User: The target is a bacterial phosphohistidine phosphatase.

Target sequence: MPKSRTLFLVRHAKSSWDDAGLDDKDRPLNGRGKEEAPKMGKHLAGYSVKPELITSSPAVRALKTAQKIARELGFKKSDVLVNEGLYTFEGGSLTDVIKGFDDKYRSVMLIGHNPAVTALVNELSTTGIDNVPTCGVVLLEFKDTKWKDIGKGSGKLLEFDYPKKLWGQA

Starting binder: LSEEVLRSFEGGRKFVLRDAPENSQKFTFYIIDEYYDELSDDLNEEEKAELARMADRLFAEVRAIHQ

This is the structural model for those sequences.
């Protein structure tokens, strides 16, 4: 029975480029990313909407972001579902993953990568944004819509938060 | 550009060039774009322009590898 669904689109927190010996999937968060991810999780705990499922790209930087946010939202780290399809830089591929979500979940959070996350926000939302910064979070609402039926312009932007906006580097 | 940003850029450049022969040009360009965007997050316009010129040189190096 279709009812409103919400989607948290999250770009992973700031990562490290210090170790060129790593595969891209293995690049870790940097110190700033490790600080900002749990702070974002604590901020999101104040939202009236809470995710029922948290899923993440397998990339270490995304999974660690997801796990740090999940903890602040009352999830265990093991509750974060890794989805290989979220390791993509193309917004169309993210749409395909989202369309496959189980409809029993009314609210889902995914942690992915730019430019795919930004592109997807602009495709799905009636409101455009310039860029989703690292550790940025966009909350979209889809009224009376199954996951498989989400499409262009079908989502309403409810929230857009990111570290510089919330904790400001003046 | 700060020493931290310059060091980070050099690390990313080494990362990209190490893997470029094994990856598609399209995939490598996505990595450079994400890298530029992540580093430029807190930069002013002049600093972004300087970083952009550095990234353009890296794009050219990748294209040369795929010639």
């Amino acid at each position: 029975m279709p009812k409103s669904r919400t989607l948290f689109l999250v770009r992973h927190a700031k990562s490290s480029w210090d170790d060129a010996g790593l595969d891209d999937k293995d690049r870790p968060l940097n110190g700033r990313g490790k600080e900002e991810a749990p702070k974002m999780g604590k901020h999101l705990a104040g939202y009236s909407v809470k995710p029922e499922l948290i899923t993440s790209s397998p990339a270490v930087r995304a999974l660690k972001t997801a796990q740090k946010i999940a903890r602040e939202l009352g999830f265990k780290k093991s509750d974060v579902l890794v989805n290989e399809g979220l390791y993509t830089f193309e917004g169309g591929s993210l749409t395909d993953v989202i369309k496959g979500f189980d409809d029993k979940y009314r609210s889902v959070m995914l942690i992915g990568h730019n430019p795919a996350v930004t592109a997807l926000v602009n495709e799905l939302s009636t409101t455009g944004i310039d860029n989703v910064p690292t550790c940025g979070v966009v909350l979209l609402e889809f009224k009376d819509t199954k996951w498989k039926d989400i499409g262009k312009g079908s989502g309403k932007l409810l929230e857009f938060d990111y570290p510089k906006k919330l904790w400001g580097q003046a | 550009l700060s020493e931290e940003v310059l060091r980070s850029f050099e690390g990313g450049r080494k990362f990209v060039l190490r893997d470029a022969p094994e990856n598609s040009q399209k995939f490598t360009f996505y990595i450079i774009d994400e890298y530029y965007d992540e580093l430029s997050d807190d930069l002013n316009e002049e600093e972004k322009a300087e970083l952009a010129r550095m990234a353009d040189r890296l794009f050219a190096e990748v294209r040369a590898i795929h010639q």

Advisor: Every structure here is predicted, and every binding outcome is inferred from those predictions rather than measured.

User: Does the G12S, K14M mutant of the binder enhance binding?

Advisor: No, predicted binding is essentially unaltered. In the binder's first helix, Gly12 and Lys14 only graze target Trp17 and Ala20, respectively. Ser12 and Met14 sit more snugly against them, but contacts elsewhere are both gained and lost, perhaps cancelling out. The start remains the working design.

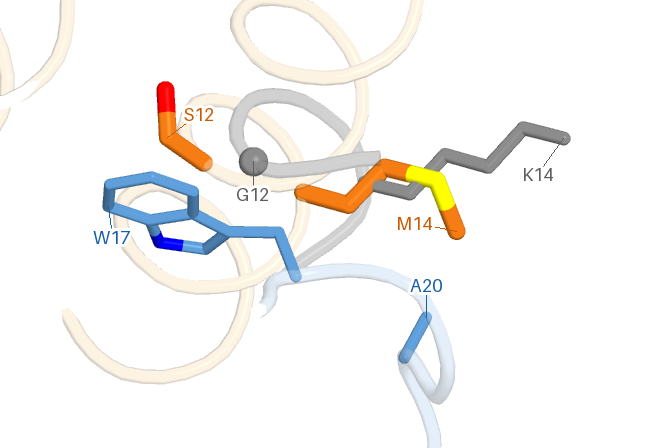
G12S and K14M beside target Trp17 and Ala20, with old side chains gray, new ones orange and target residues blue. These views use one predicted model apiece and draw its polar contacts as dashes; the text goes by what most predictions agree on, which may be fewer bonds.

User: Do F27V and D37Y strengthen binding?

Advisor: No, modelled binding stays about the same, so neither is kept. In the binder's second helix, Val27 loses Phe27's contact with target Phe89. Tyr37 rests against target Asn131, giving up Asp37's hydrogen bond there and its salt bridge to target Arg11. Binder Asp41 picks up that arginine, which may compensate.

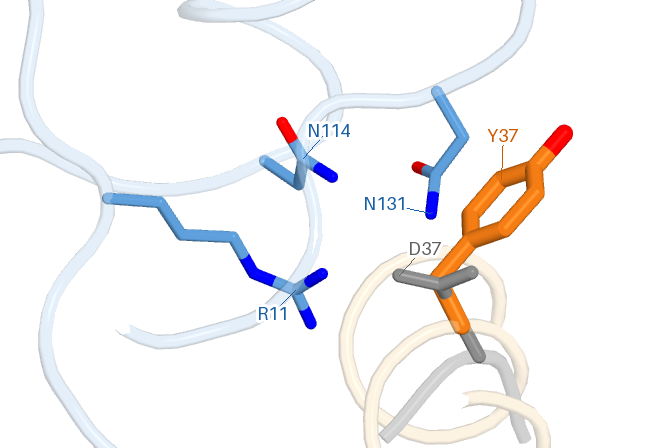
D37Y with target Arg11, Asn114 and Asn131.

User: Does the K14E, Y35T mutant bind more tightly or more loosely than the working design?

Advisor: Neither; it is predicted to bind about as well, and is set aside. Binder position 14 still just brushes target Ala20 despite the charge reversal, and binder Thr35 meets target Trp17 as Tyr35 does, suggesting this contact can do without a ring.

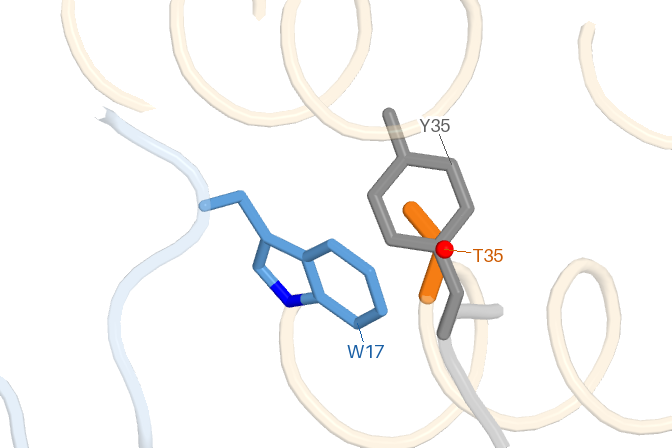
Y35T beside target Trp17.

User: Evaluate the effect of G11S and D56E on affinity.

Advisor: There is no discernible effect on computed affinity. Binder Gly11 skims target Trp17 and Ala20, whereas Ser11 hydrogen-bonds to the Trp17 backbone, apparently to little benefit. Binder position 56, in the third helix, has no lasting target contact either way. The working design is unchanged.

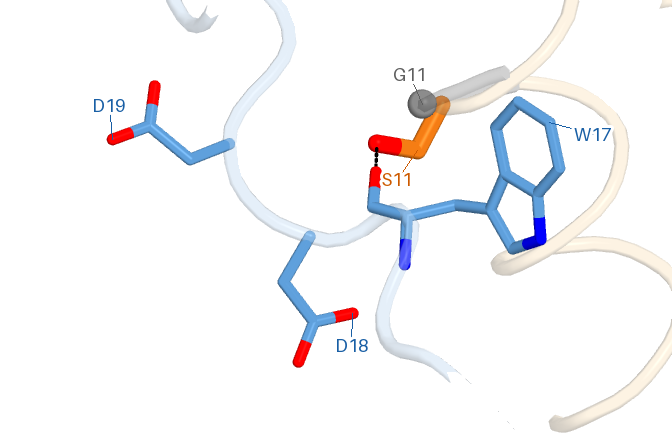
G11S near target Trp17, Asp18 and Asp19.

User: Does the R18Q, D37Q mutant enhance binding?

Advisor: No, expected binding is about the same, and the swaps are dropped. Binder Arg18 hydrogen-bonds to the backbone of target Ala20, Gly21 and Leu22, while Gln18 merely leans on Ala20. Binder Gln37 loses Asp37's salt bridge to target Arg11. A new bridge from binder Glu34 to target Arg27 may offset these losses.

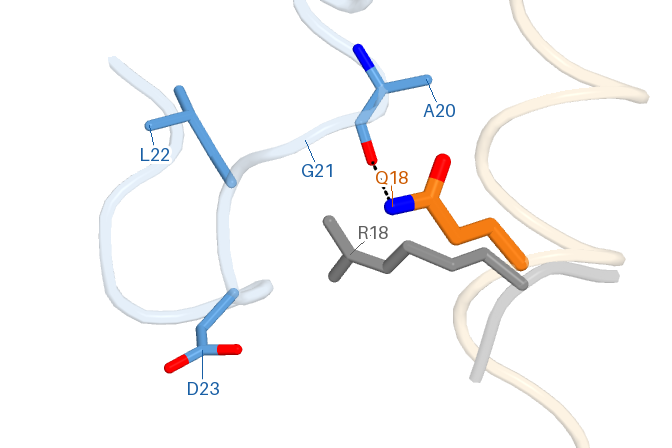
R18Q along target Ala20, Gly21, Leu22 and Asp23.

User: Do G11S and F15M strengthen binding?

Advisor: Yes, they greatly strengthen predicted binding, and both enter the working design. Binder Phe15 lies across target Trp17, Ala20, Leu22, Asp23, Asp24 and Arg27; Met15 keeps only Trp17, Ala20 and Arg27. Binder Ser11 now hydrogen-bonds to the backbone of target Trp17, Asp18 and Ala20, and binder Ser8 bonds to Asp18 too. Since G11S changes little alongside D56E, flexible methionine may let the serine settle against this loop, though F15M is not tested alone.

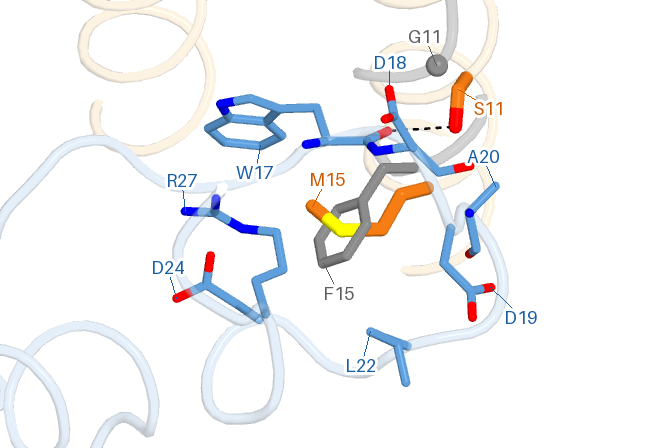
F15M and G11S with target Trp17, Asp18, Ala20 and Arg27.

User: Does the D19Q mutant bind more tightly or more loosely?

Advisor: More tightly than the working design, by prediction, so the swap is kept. Binder Asp19 sits near target Asp23, another negative charge. Neutral Gln19 nestles against Asp23 and hydrogen-bonds to the backbone of target Asp24, plausibly replacing repulsion with attraction.

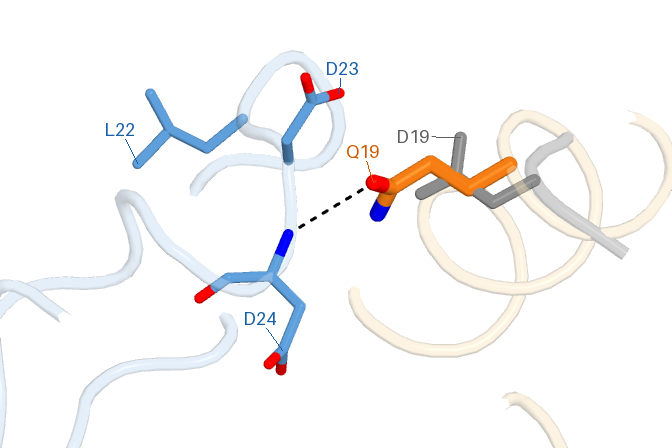
D19Q beside target Leu22, Asp23 and Asp24.

User: Evaluate the effect of I31R on affinity.

Advisor: Computed affinity decreases sharply. Binder Ile31, in the second helix, fits against target Trp17, Asp24 and Phe89. Arg31 forms a salt bridge with Asp24 but loses both aromatic contacts and approaches the positive target Arg27 and Arg61. Lost packing and repulsion probably outweigh the bridge, and the isoleucine stays.

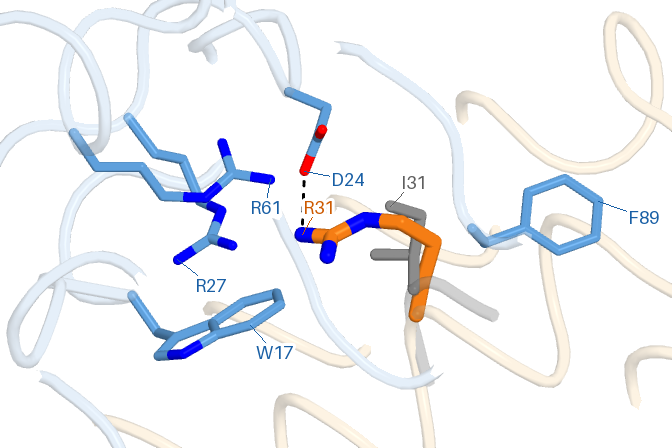
I31R among target Trp17, Asp24, Arg27, Arg61 and Phe89.

User: Does the E38L, D42Y mutant enhance binding?

Advisor: No, it greatly reduces modelled binding and is discarded. Binder Leu38 touches target His12 and Trp17 but loses Glu38's hydrogen bonds to target Ser15. In the binder's loop, Tyr42 trades Asp42's salt bridges with target Arg32 and Lys164 for packing and a hydrogen bond to Arg32. Binder Asp41 loses its bridges to that pair too. Either swap could be responsible.

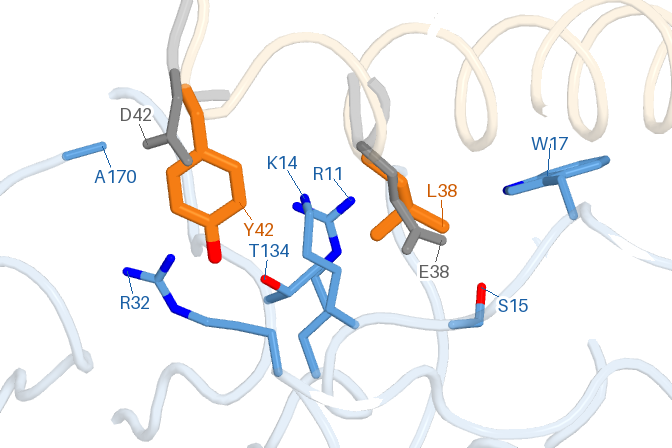
E38L and D42Y with target Lys14, Ser15, Trp17 and Arg32.

User: Do M15L and Y35F strengthen binding?

Advisor: Yes, predicted binding strengthens, and both join the working design. Binder Leu15 retains Met15's contacts with target Ala20, Leu22 and Arg27 but leaves Trp17. Binder Phe35, like Tyr35, lies against that tryptophan, and binder Leu39 now joins it. Better nonpolar packing may explain the gain, which cannot be assigned to either swap.

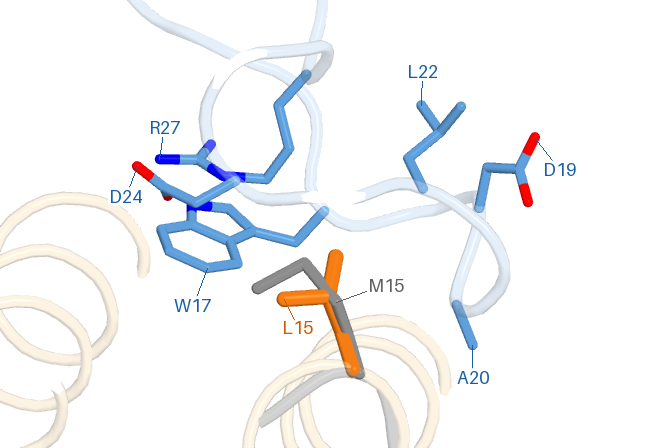
M15L with target Trp17, Ala20, Leu22 and Arg27.

User: Does the E34D mutant bind more tightly or more loosely?

Advisor: Far more loosely, the predictions say, so binder Glu34 stays. It forms salt bridges with target Arg11 and Arg61 and a hydrogen bond with target His12. Aspartate keeps the charge but is one carbon shorter and may not reach. That is conjecture, because the mutant cannot be placed reliably on the target.

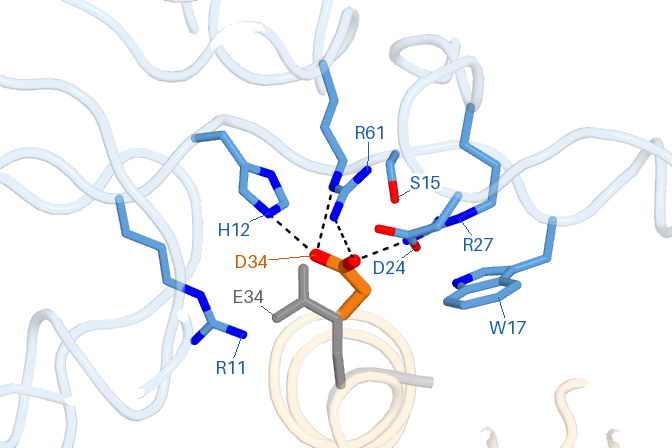
E34D near target Arg11, His12 and Arg61.

User: Evaluate the effect of S11Y on affinity.

Advisor: Expected affinity decreases. Binder Tyr11 still touches target Asp18 but loses Ser11's hydrogen bonds to the backbone of target Trp17, Asp18 and Ala20. The bulky ring probably carries its hydroxyl too far out for this loop. The serine is retained.

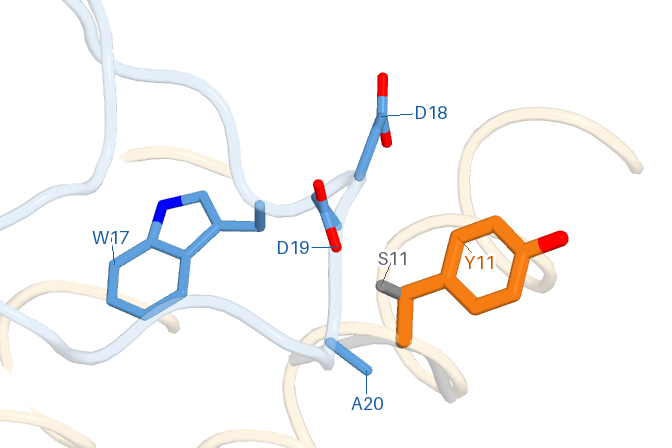
S11Y beside target Trp17, Asp18, Asp19 and Ala20.

User: Does the K14R mutant enhance binding?

Advisor: No, computed binding is practically unaltered. Binder Lys14 now rests on target Ala20, and Arg14 makes only glancing contact. The charge is conserved and the contact seems to matter little, so the working design keeps lysine.

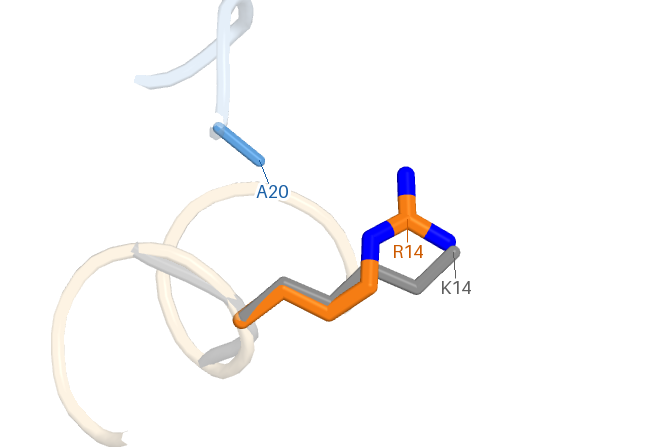
K14R next to target Ala20.

User: Do F35M and E38W strengthen binding?

Advisor: No, predicted binding gets much weaker, and neither is adopted. Binder Met35 preserves Phe35's contact with target Trp17. Binder Trp38 presses against target Lys14, Ser15 and Trp17 without Glu38's hydrogen bonds, while binder Leu39 and Asp41 lose contacts. The lost bonds are a plausible cause, although the swaps are not separated.

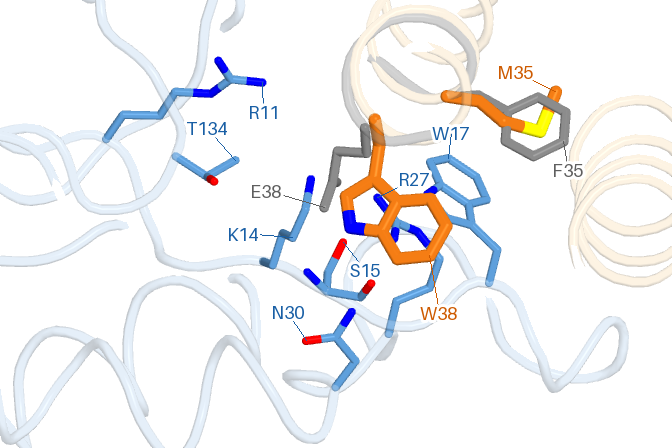
E38W and F35M with target Lys14, Ser15 and Trp17.

User: Does the K14M, E34Y mutant bind more tightly or more loosely?

Advisor: Much more loosely in the model, so the working design stands. Binder Met14 has less contact with target Ala20 than the lysine does. Binder Tyr34 hydrogen-bonds to target His12 and Arg61 but lacks Glu34's salt bridges, and binder Gln19 loses its hold on target Asp23 and Asp24. Given the earlier tolerance at position 14, the missing negative charge is the likelier cause.

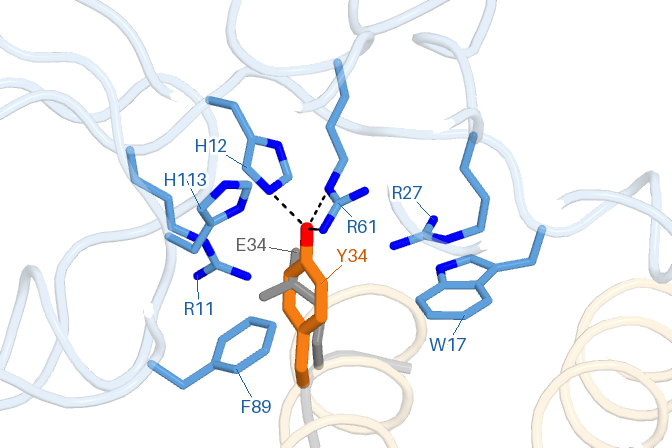
E34Y among target Arg11, His12, Trp17 and Arg61.

User: Evaluate the effect of E34I and E38D on affinity.

Advisor: Predicted affinity decreases, and neither swap is kept. Binder Ile34 exchanges Glu34's polar bonds for contact with target Phe89. Binder Asp38 loses Glu38's bonds to target Ser15 but forms a salt bridge with target Arg11 and a hydrogen bond with target Trp17, possibly cushioning the loss.

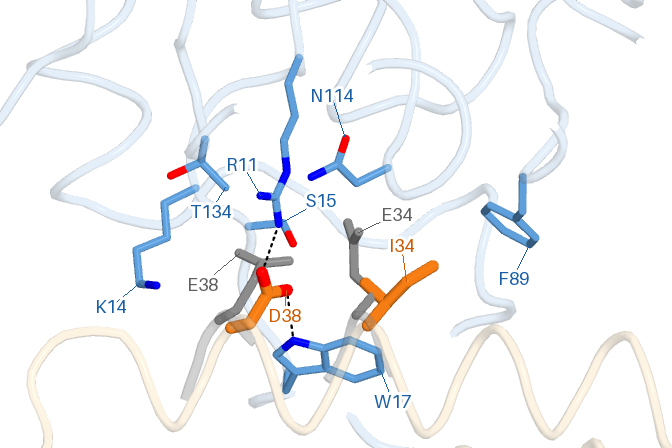
E38D and E34I with target Arg11, Ser15, Trp17 and Phe89.

User: Which design is best overall, and what does this target want?

Advisor: The best carries G11S, F15L, D19Q and Y35F, and is predicted to bind far better than the start, with a confidently modelled interface.

Its sequence: LSEEVLRSFESGRKLVLRQAPENSQKFTFYIIDEFYDELSDDLNEEEKAELARMADRLFAEVRAIHQ

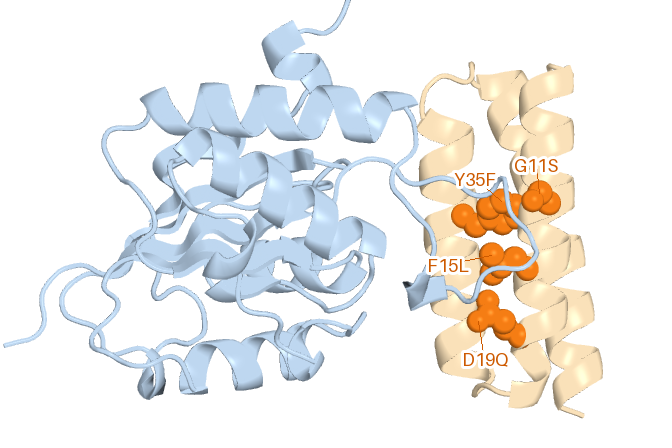
The whole final complex, target pale blue and binder pale orange, with side chains that differ from the start as orange spheres.

On the binder's first helix, the predictions favor small, hydrogen-bonding Ser11 together with a nonaromatic, hydrophobic residue at 15, and neutral Gln19 beside target Asp23. Binder position 14 appears tolerant.

On the second helix, they favor nonpolar Ile31, Phe35 and Leu39 around target Trp17, with Ile31 also reaching target Phe89. Acids appear to carry the polar side of the interface: binder Glu34 for target Arg11, His12 and Arg61, binder Glu38 for target Ser15, and probably binder Asp41 and Asp42 for target Arg32 and Lys164.

In the binder, the predictions argue against a bulky ring at 11, an acid at 19, a positive charge at 31, and shorter or uncharged replacements for Glu34 or Glu38, although position 38 is only changed in paired swaps.